# Changing a nanobody against ribonuclease H

The target is ribonuclease H from Myxococcota: MDPIIAYTDGACSGNPGPAGVGVVLVCGDKRKEISAYIGEGTNNIAELMAVAHALEAIKDRAREVVIYTDSSYAIGVLSKGWKAKANVELIAKMRALAAGFSNLRFQWVRGHSGIVENERCDELAREAVKRRS

The starting nanobody, numbered sequentially rather than by an antibody scheme: EVQLVESGGGLVQPGGSLRLSCTASGMTGPIDIMGWYRQAPGNQRELAATISFFGLKNYADSVKGRFTISRDKNTVYLQMNSLKPEDTAVYYCHLRLRGESGSNANYWGQGTQVTVSS

Structure prediction before any mutation:
Amino acid sequence: MDPIIAYTDGACSGNPGPAGVGVVLVCGDKRKEISAYIGEGTNNIAELMAVAHALEAIKDRAREVVIYTDSSYAIGVLSKGWKAKANVELIAKMRALAAGFSNLRFQWVRGHSGIVENERCDELAREAVKRRS
Amino acid sequence: EVQLVESGGGLVQPGGSLRLSCTASGMTGPIDIMGWYRQAPGNQRELAATISFFGLKNYADSVKGRFTISRDKNTVYLQMNSLKPEDTAVYYCHLRLRGESGSNANYWGQGTQVTVSS
């Protein structure tokens, strides 16, 4: 069975400011995109929410899932056990959501590295901020 | 076809309360986000409050502490307390479905007028 690969990126116009998320989900030959405005937020909130939208979109939670993000903050609090000093309630909800997946891992990717799916997530997130929906 | 039925708007004095509701039907997939956006004359439509599938709530700073969003199945509620004249706007129910992509995943109600005036 093909793994689900999710590329995620958050955008925020100011910090804090209007924030959006972009997600690209790939499974074999299938591809889906998400572009969603999340209202006022911080860069870190936008990155966390991008991962949340990716996880929510995945119905088959027993399948191998890999989440790509350029956020060391998101990796730290969701996969490396960093203590949550801010965004405590959001992180607790995301950890509970992640626990429902039987084969989930996170992979860091350098932002603006030329990876097509990552660049598309940036576009989707920025479009959401501009659209405000 | 997707339908959003809104109710609960009206005229209220400053400091008053209103409760909006919106029921979604005809969806082709599971709900991702429901919520409320608002638009005053001459302004852009802005997010007021949303609630995600797993219960994550998001509020505009201008309404935080005064508005409370909740959801029961396909119905979203917005309890608006301590209303101010600047809350005057048309409030639009918003629905986003999972499995759709880009801007095409967003659905909007017809809007309900909220007017806060002394």

All structures and binding effects here are computed predictions, not experimental findings.

## Threonine in place of Ile33, leucine in place of Arg98

Should these changes to the starting nanobody, the initial reference, go into affinity maturation? No; they are predicted to undermine binding. In the reference, CDR1's Ile33 rests on target His53, while CDR3's Arg98 touches target Ala57 and hydrogen-bonds to the backbone of target Glu56. The mutant cannot be placed reliably, so contacts cannot explain the decline.

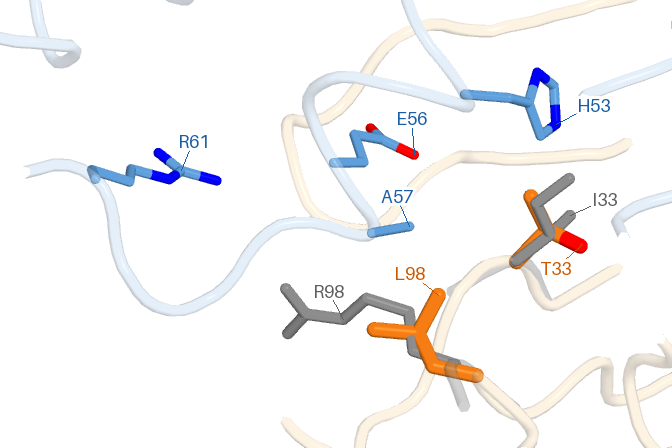
Threonine in place of Ile33 and leucine in place of Arg98 are overlaid on the reference pose near target His53, Glu56, Ala57 and Arg61, with old side chains gray, new ones orange and target residues blue. Dashes in these pictures mark polar contacts in a single prediction; the description keeps to bonds found in a majority of the models.

## Phenylalanine in place of Ser52

What verdict describes this change's predicted effect on binding? Improvement. This CDR2 position trades a hydrogen bond to target Glu56 for packing against target Ile38, Met49 and His53. Covering that largely nonpolar patch probably outweighs the lost bond. The mutant becomes the reference.

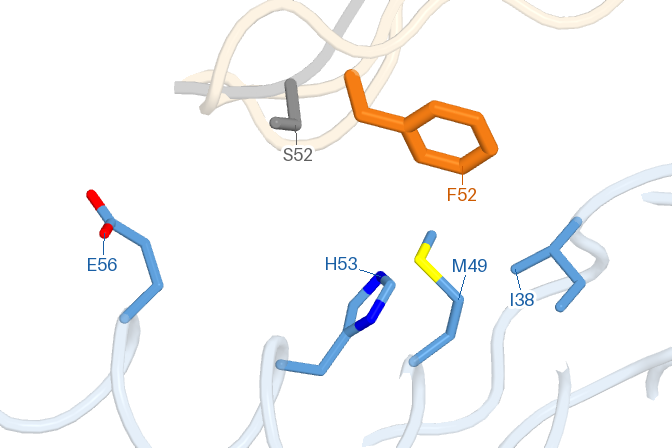
Phenylalanine in place of Ser52 is shown with target Ile38, Met49, His53 and Glu56.

## Glycine in place of Phe53, histidine in place of Gly102

Might this mutant bind more poorly? No; predicted binding is similar, and the reference stays. CDR2 loses Phe53's packing on target His53 and Glu56, but neighboring Phe54 gains contact with that glutamate, perhaps compensating. In CDR3, Gly102 only grazes target Ser35, and histidine finds no lasting partner.

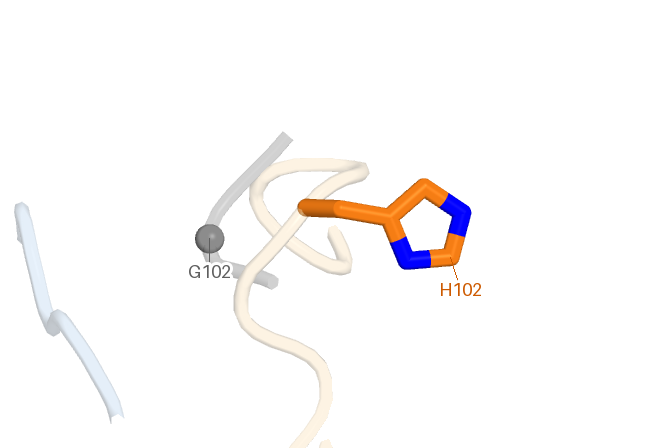
Histidine in place of Gly102 is shown with the old binder overlaid on the new pose and no target residue near enough to draw.

## Leucine in place of Arg98, serine in place of Asn104

Should this pair be carried forward? Yes; it boosts predicted binding and joins the reference. Leu98 keeps the packing on target Glu56 and Ala57 without arginine's salt bridge and hydrogen bond, which therefore seem dispensable. Position 104, also in CDR3, has no steady contact either way. The binder's Pro30 now meets target Lys59, but neither change can be credited alone.

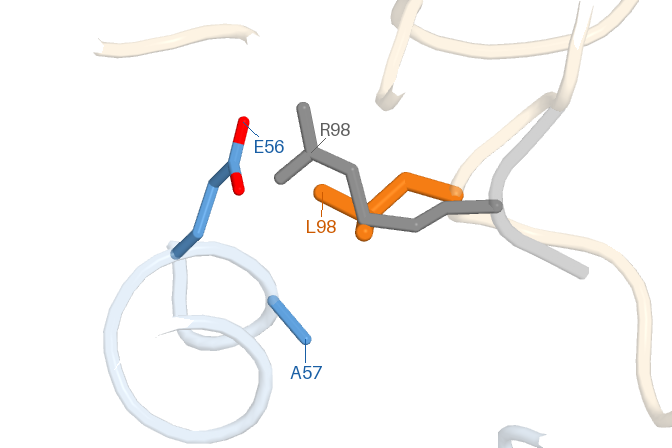
Leucine in place of Arg98 is shown with target Glu56 and Ala57.

## Lysine in place of Pro30, serine in place of Asn106

What happens to modelled binding? Improvement, and the reference takes both changes. In CDR1, Lys30 replaces proline's packing on target Lys59 with a salt bridge to target Glu56, despite the target's positive Lys59 and Arg61 nearby. In CDR3, position 106 loses a hydrogen bond to the backbone of target Ser133 while Arg96 gains one. The separate contributions are unresolved.

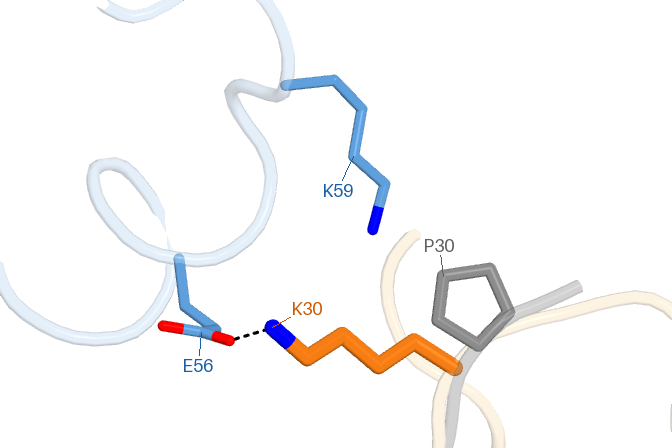
Lysine in place of Pro30 is shown with target Glu56 and Lys59.

## Tyrosine in place of Lys30

Might this change weaken binding? Yes; far poorer binding is expected, so lysine stays. Tyrosine cannot form the salt bridge to target Glu56, and its ring may fit this charged area badly. With no dependable pose, the cause is uncertain.

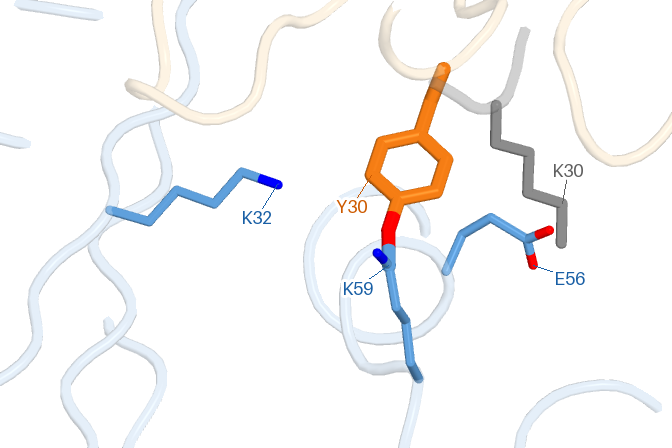
Tyrosine in place of Lys30 is shown with target Lys32, Glu56 and Lys59.

## Leucine in place of Arg96, asparagine in place of Ser106

Do these CDR3 changes belong in affinity maturation? Yes; they strengthen predicted binding and enter the reference. Leu96 still rests on target Ala36, giving up arginine's hydrogen bonds but also its likely repulsion from target Arg131. Asn106 merely brushes the target. The pose shifts, bringing Leu98 and Ser104 onto target Ile34 and pairing Ser104's backbone with that of target Glu33. A closer fit along this strand may explain the gain.

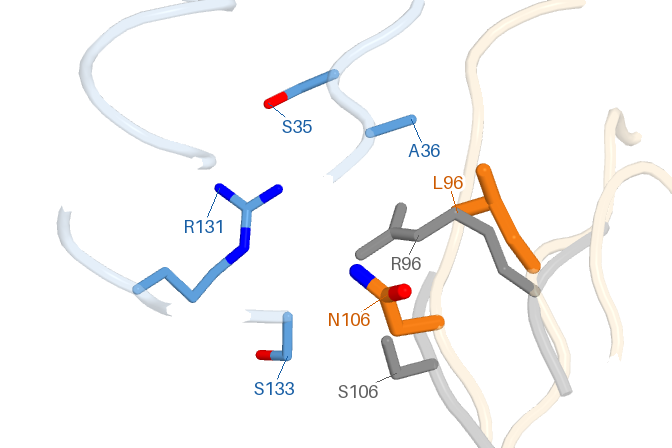
Leucine in place of Arg96 and asparagine in place of Ser106 are shown with target Ser35, Ala36, Arg131 and Ser133.

## Leucine in place of Asp32

Which word sums up the computed binding effect? Improvement, and a large one. CDR1's aspartate only skims target Glu56, another acid, whereas leucine packs against target Ile34 and His53. Exchanging a poorly placed charge for nonpolar contact is the likely benefit. Asn106 also regains its hydrogen bond to target Ser133, and this mutant becomes the reference.

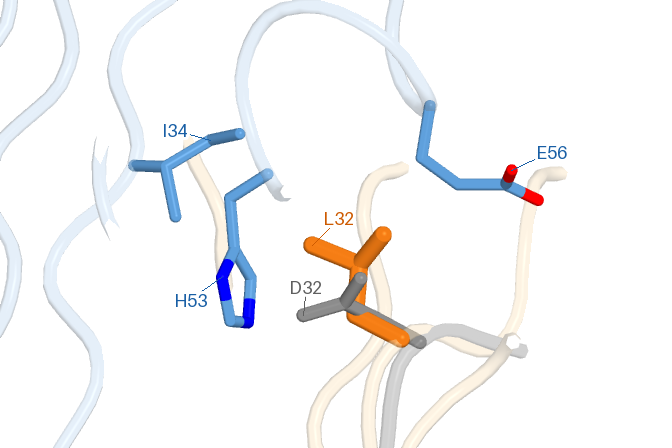
Leucine in place of Asp32 is shown with target Ile34, His53 and Glu56.

## Asparagine in place of Phe54

Could this mutant bind less well? Yes; much weaker binding is predicted, and the reference stands. Phe54 in CDR2 lies against target Met49, Ala52, Leu90 and Lys93. Asparagine keeps only the backbone hydrogen bond to that lysine, suggesting that the ring's packing against these helices is what matters.

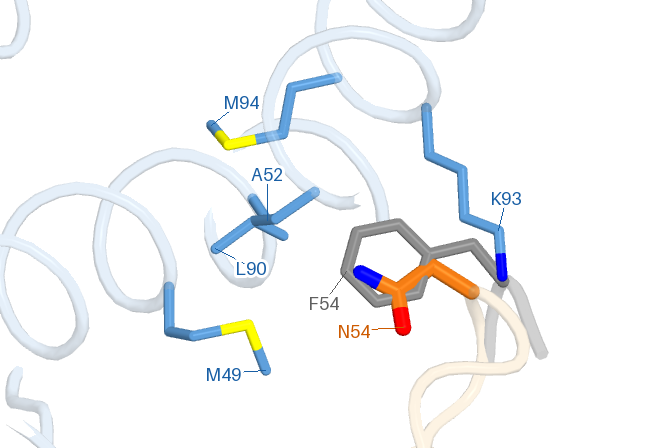
Asparagine in place of Phe54 is shown with target Met49, Ala52, Leu90, Lys93 and Met94.

## Isoleucine in place of Phe53

Should this change be adopted? No; it sharply undermines predicted binding. Phenylalanine covers target Ala52, His53 and Glu56, while isoleucine meets target Met49 and Glu56 in a shifted pose that takes Leu32 off target Ile34. Since glycine is tolerated here in an earlier double mutant, the rearrangement may matter more than the missing ring.

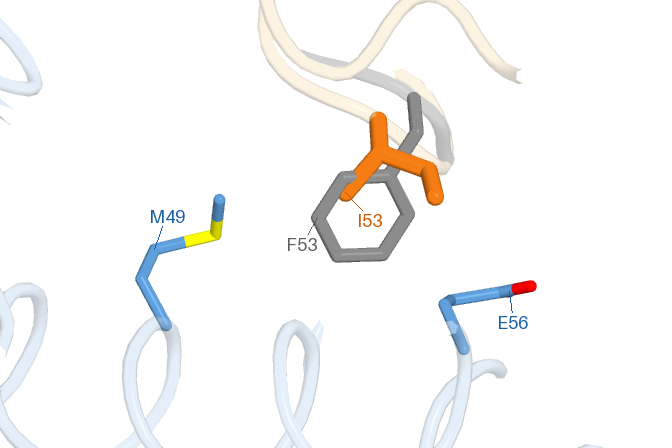
Isoleucine in place of Phe53 is shown near target Met49 and Glu56, with the old binder overlaid on the new pose.

## Tyrosine in place of Phe53, arginine in place of Phe54

What verdict fits the predicted binding consequence? Decline, a steep one, so neither change is kept. Tyr53 hardly reaches the target. Arg54 leaves the patch around target Met49 and Leu90 for target Glu56, Ile58 and the like-charged Arg61, while Lys30 loses its salt bridge. New hydrogen bonds apparently cannot replace the two rings' packing.

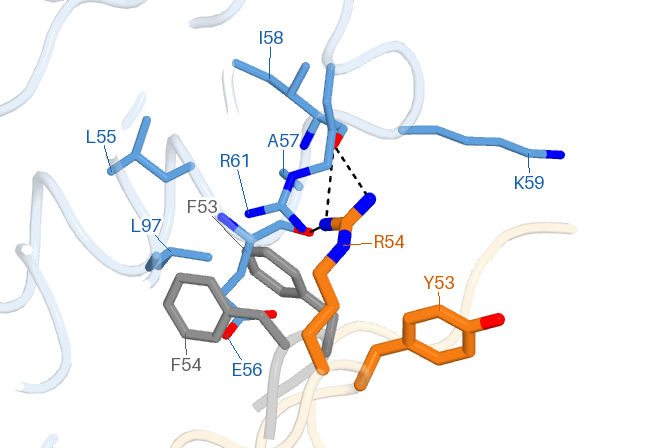
Tyrosine in place of Phe53 and arginine in place of Phe54 are shown near target Glu56, Ile58 and Arg61, with the old binder overlaid on the new pose.

## Serine in place of Asn106

Might this change alone reduce binding? Yes; poorer binding is expected, so asparagine stays. The shorter serine loses the hydrogen bond to the backbone of target Ser133, and Leu56 loses contact with target Glu89 and Leu90. Serine's earlier success may reflect the accompanying Lys30, or Arg96 supplying that bond.

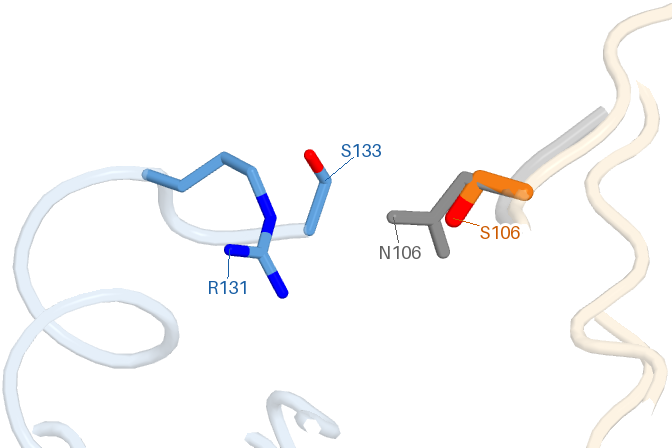
Serine in place of Asn106 is shown with target Arg131 and Ser133.

## Glycine in place of Phe52, leucine in place of Ser104

Should maturation include this pair? No; modelled binding falls greatly. Glycine removes the ring covering target Ile38, Met49 and His53, and leucine removes the hydroxyl bonded to the backbone of target Ser35. Either loss could matter, but there is no trustworthy pose to inspect.

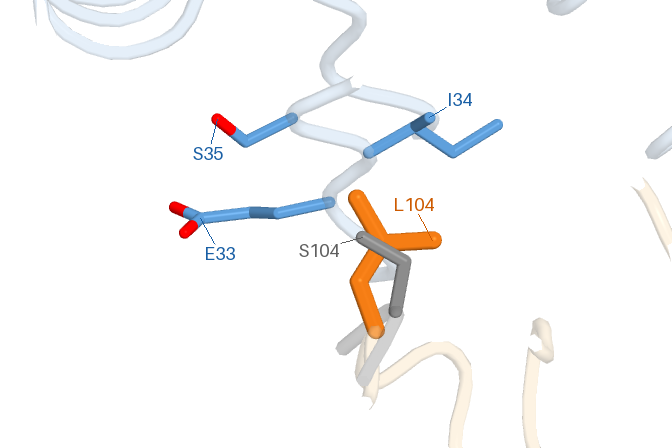
Leucine in place of Ser104 is overlaid on the reference pose near target Glu33, Ile34 and Ser35.

## Glutamate in place of Lys30

What effect does this charge reversal have on predicted binding? None, essentially, and the reference keeps lysine. Glutamate still leans on target Glu56 despite their like charges, and forms a salt bridge with target Lys59 instead. This area seems to offer either charge a partner.

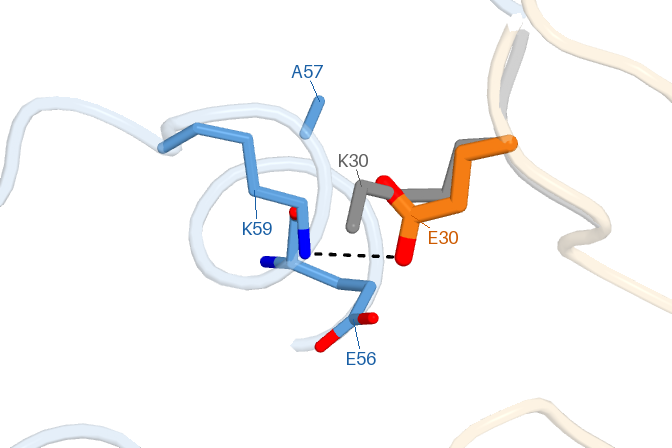
Glutamate in place of Lys30 is shown with target Glu56, Ala57 and Lys59.

## Tyrosine in place of Phe54, aspartate in place of Asn58

Might these CDR2 changes impair binding? Yes; a large loss is predicted, and both are dropped. Tyrosine adds a hydroxyl at a mostly nonpolar patch. Asn58 hydrogen-bonds to the backbone of target Ile38 and Glu40, whereas aspartate lacks the amide donor and brings a negative charge. These explanations are tentative, as the mutant has no reliable pose.

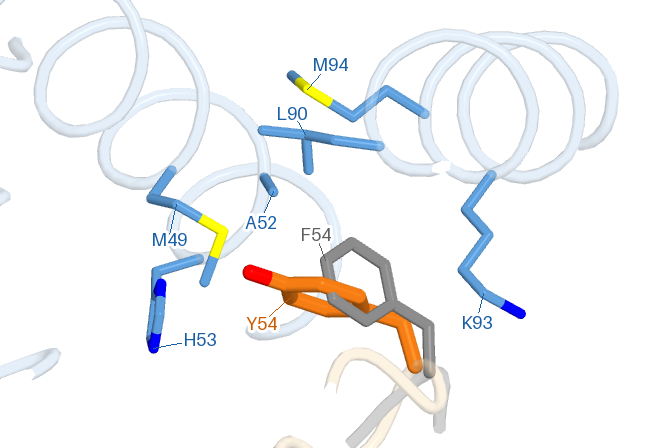
Tyrosine in place of Phe54 is overlaid on the reference pose near target Met49, Ala52, Leu90 and Lys93.

## Isoleucine in place of Thr50, threonine in place of Ser104

Should these changes go forward? Yes; together they improve predicted binding and join the reference. In CDR2, Ile50 packs against target Ile38, which threonine scarcely reaches. Thr104 preserves serine's contacts with target Glu33, Ile34 and Ser35. The added packing is a plausible cause, though neither change is tested alone.

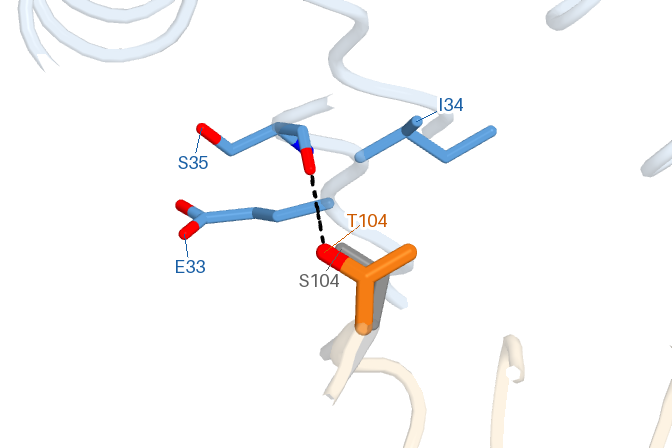
Threonine in place of Ser104 is shown with target Glu33, Ile34 and Ser35.

## What the predictions favor

The best design overall, predicted to bind far better than the start: EVQLVESGGGLVQPGGSLRLSCTASGMTGKILIMGWYRQAPGNQRELAAIIFFFGLKNYADSVKGRFTISRDKNTVYLQMNSLKPEDTAVYYCHLLLLGESGSTANYWGQGTQVTVSS

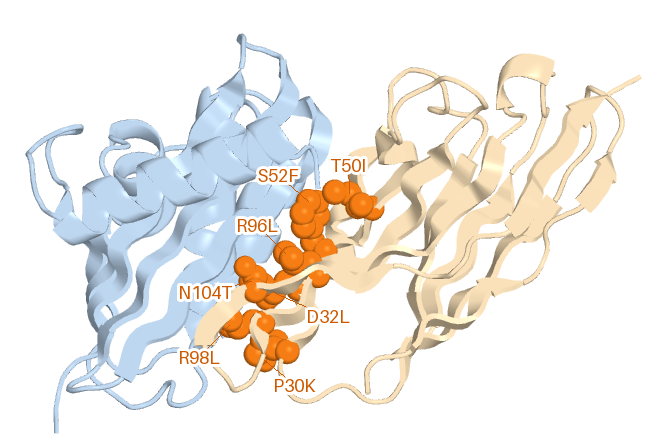
The final complex shows the target in pale blue and the binder in pale orange, with side chains that differ from the start as orange spheres.

The predictions favor a broad nonpolar binder surface. Phe52, Phe53 and Phe54 cover the target helix bearing Met49 and His53, with Phe54 and Leu56 reaching target Leu90. Aliphatic Leu32, Ile50, Leu96 and Leu98 cover the target strand at Ile34, Ala36 and Ile38.

Polar side chains are favored where they can reach the target's backbone: asparagine at binder positions 58 and 106, and serine or threonine at 104. Binder position 30 accepts lysine or glutamate but disfavors tyrosine. The predictions also argue against aspartate at binder position 32, isoleucine at 53, a small side chain at 52, and polar or charged replacements for Phe54.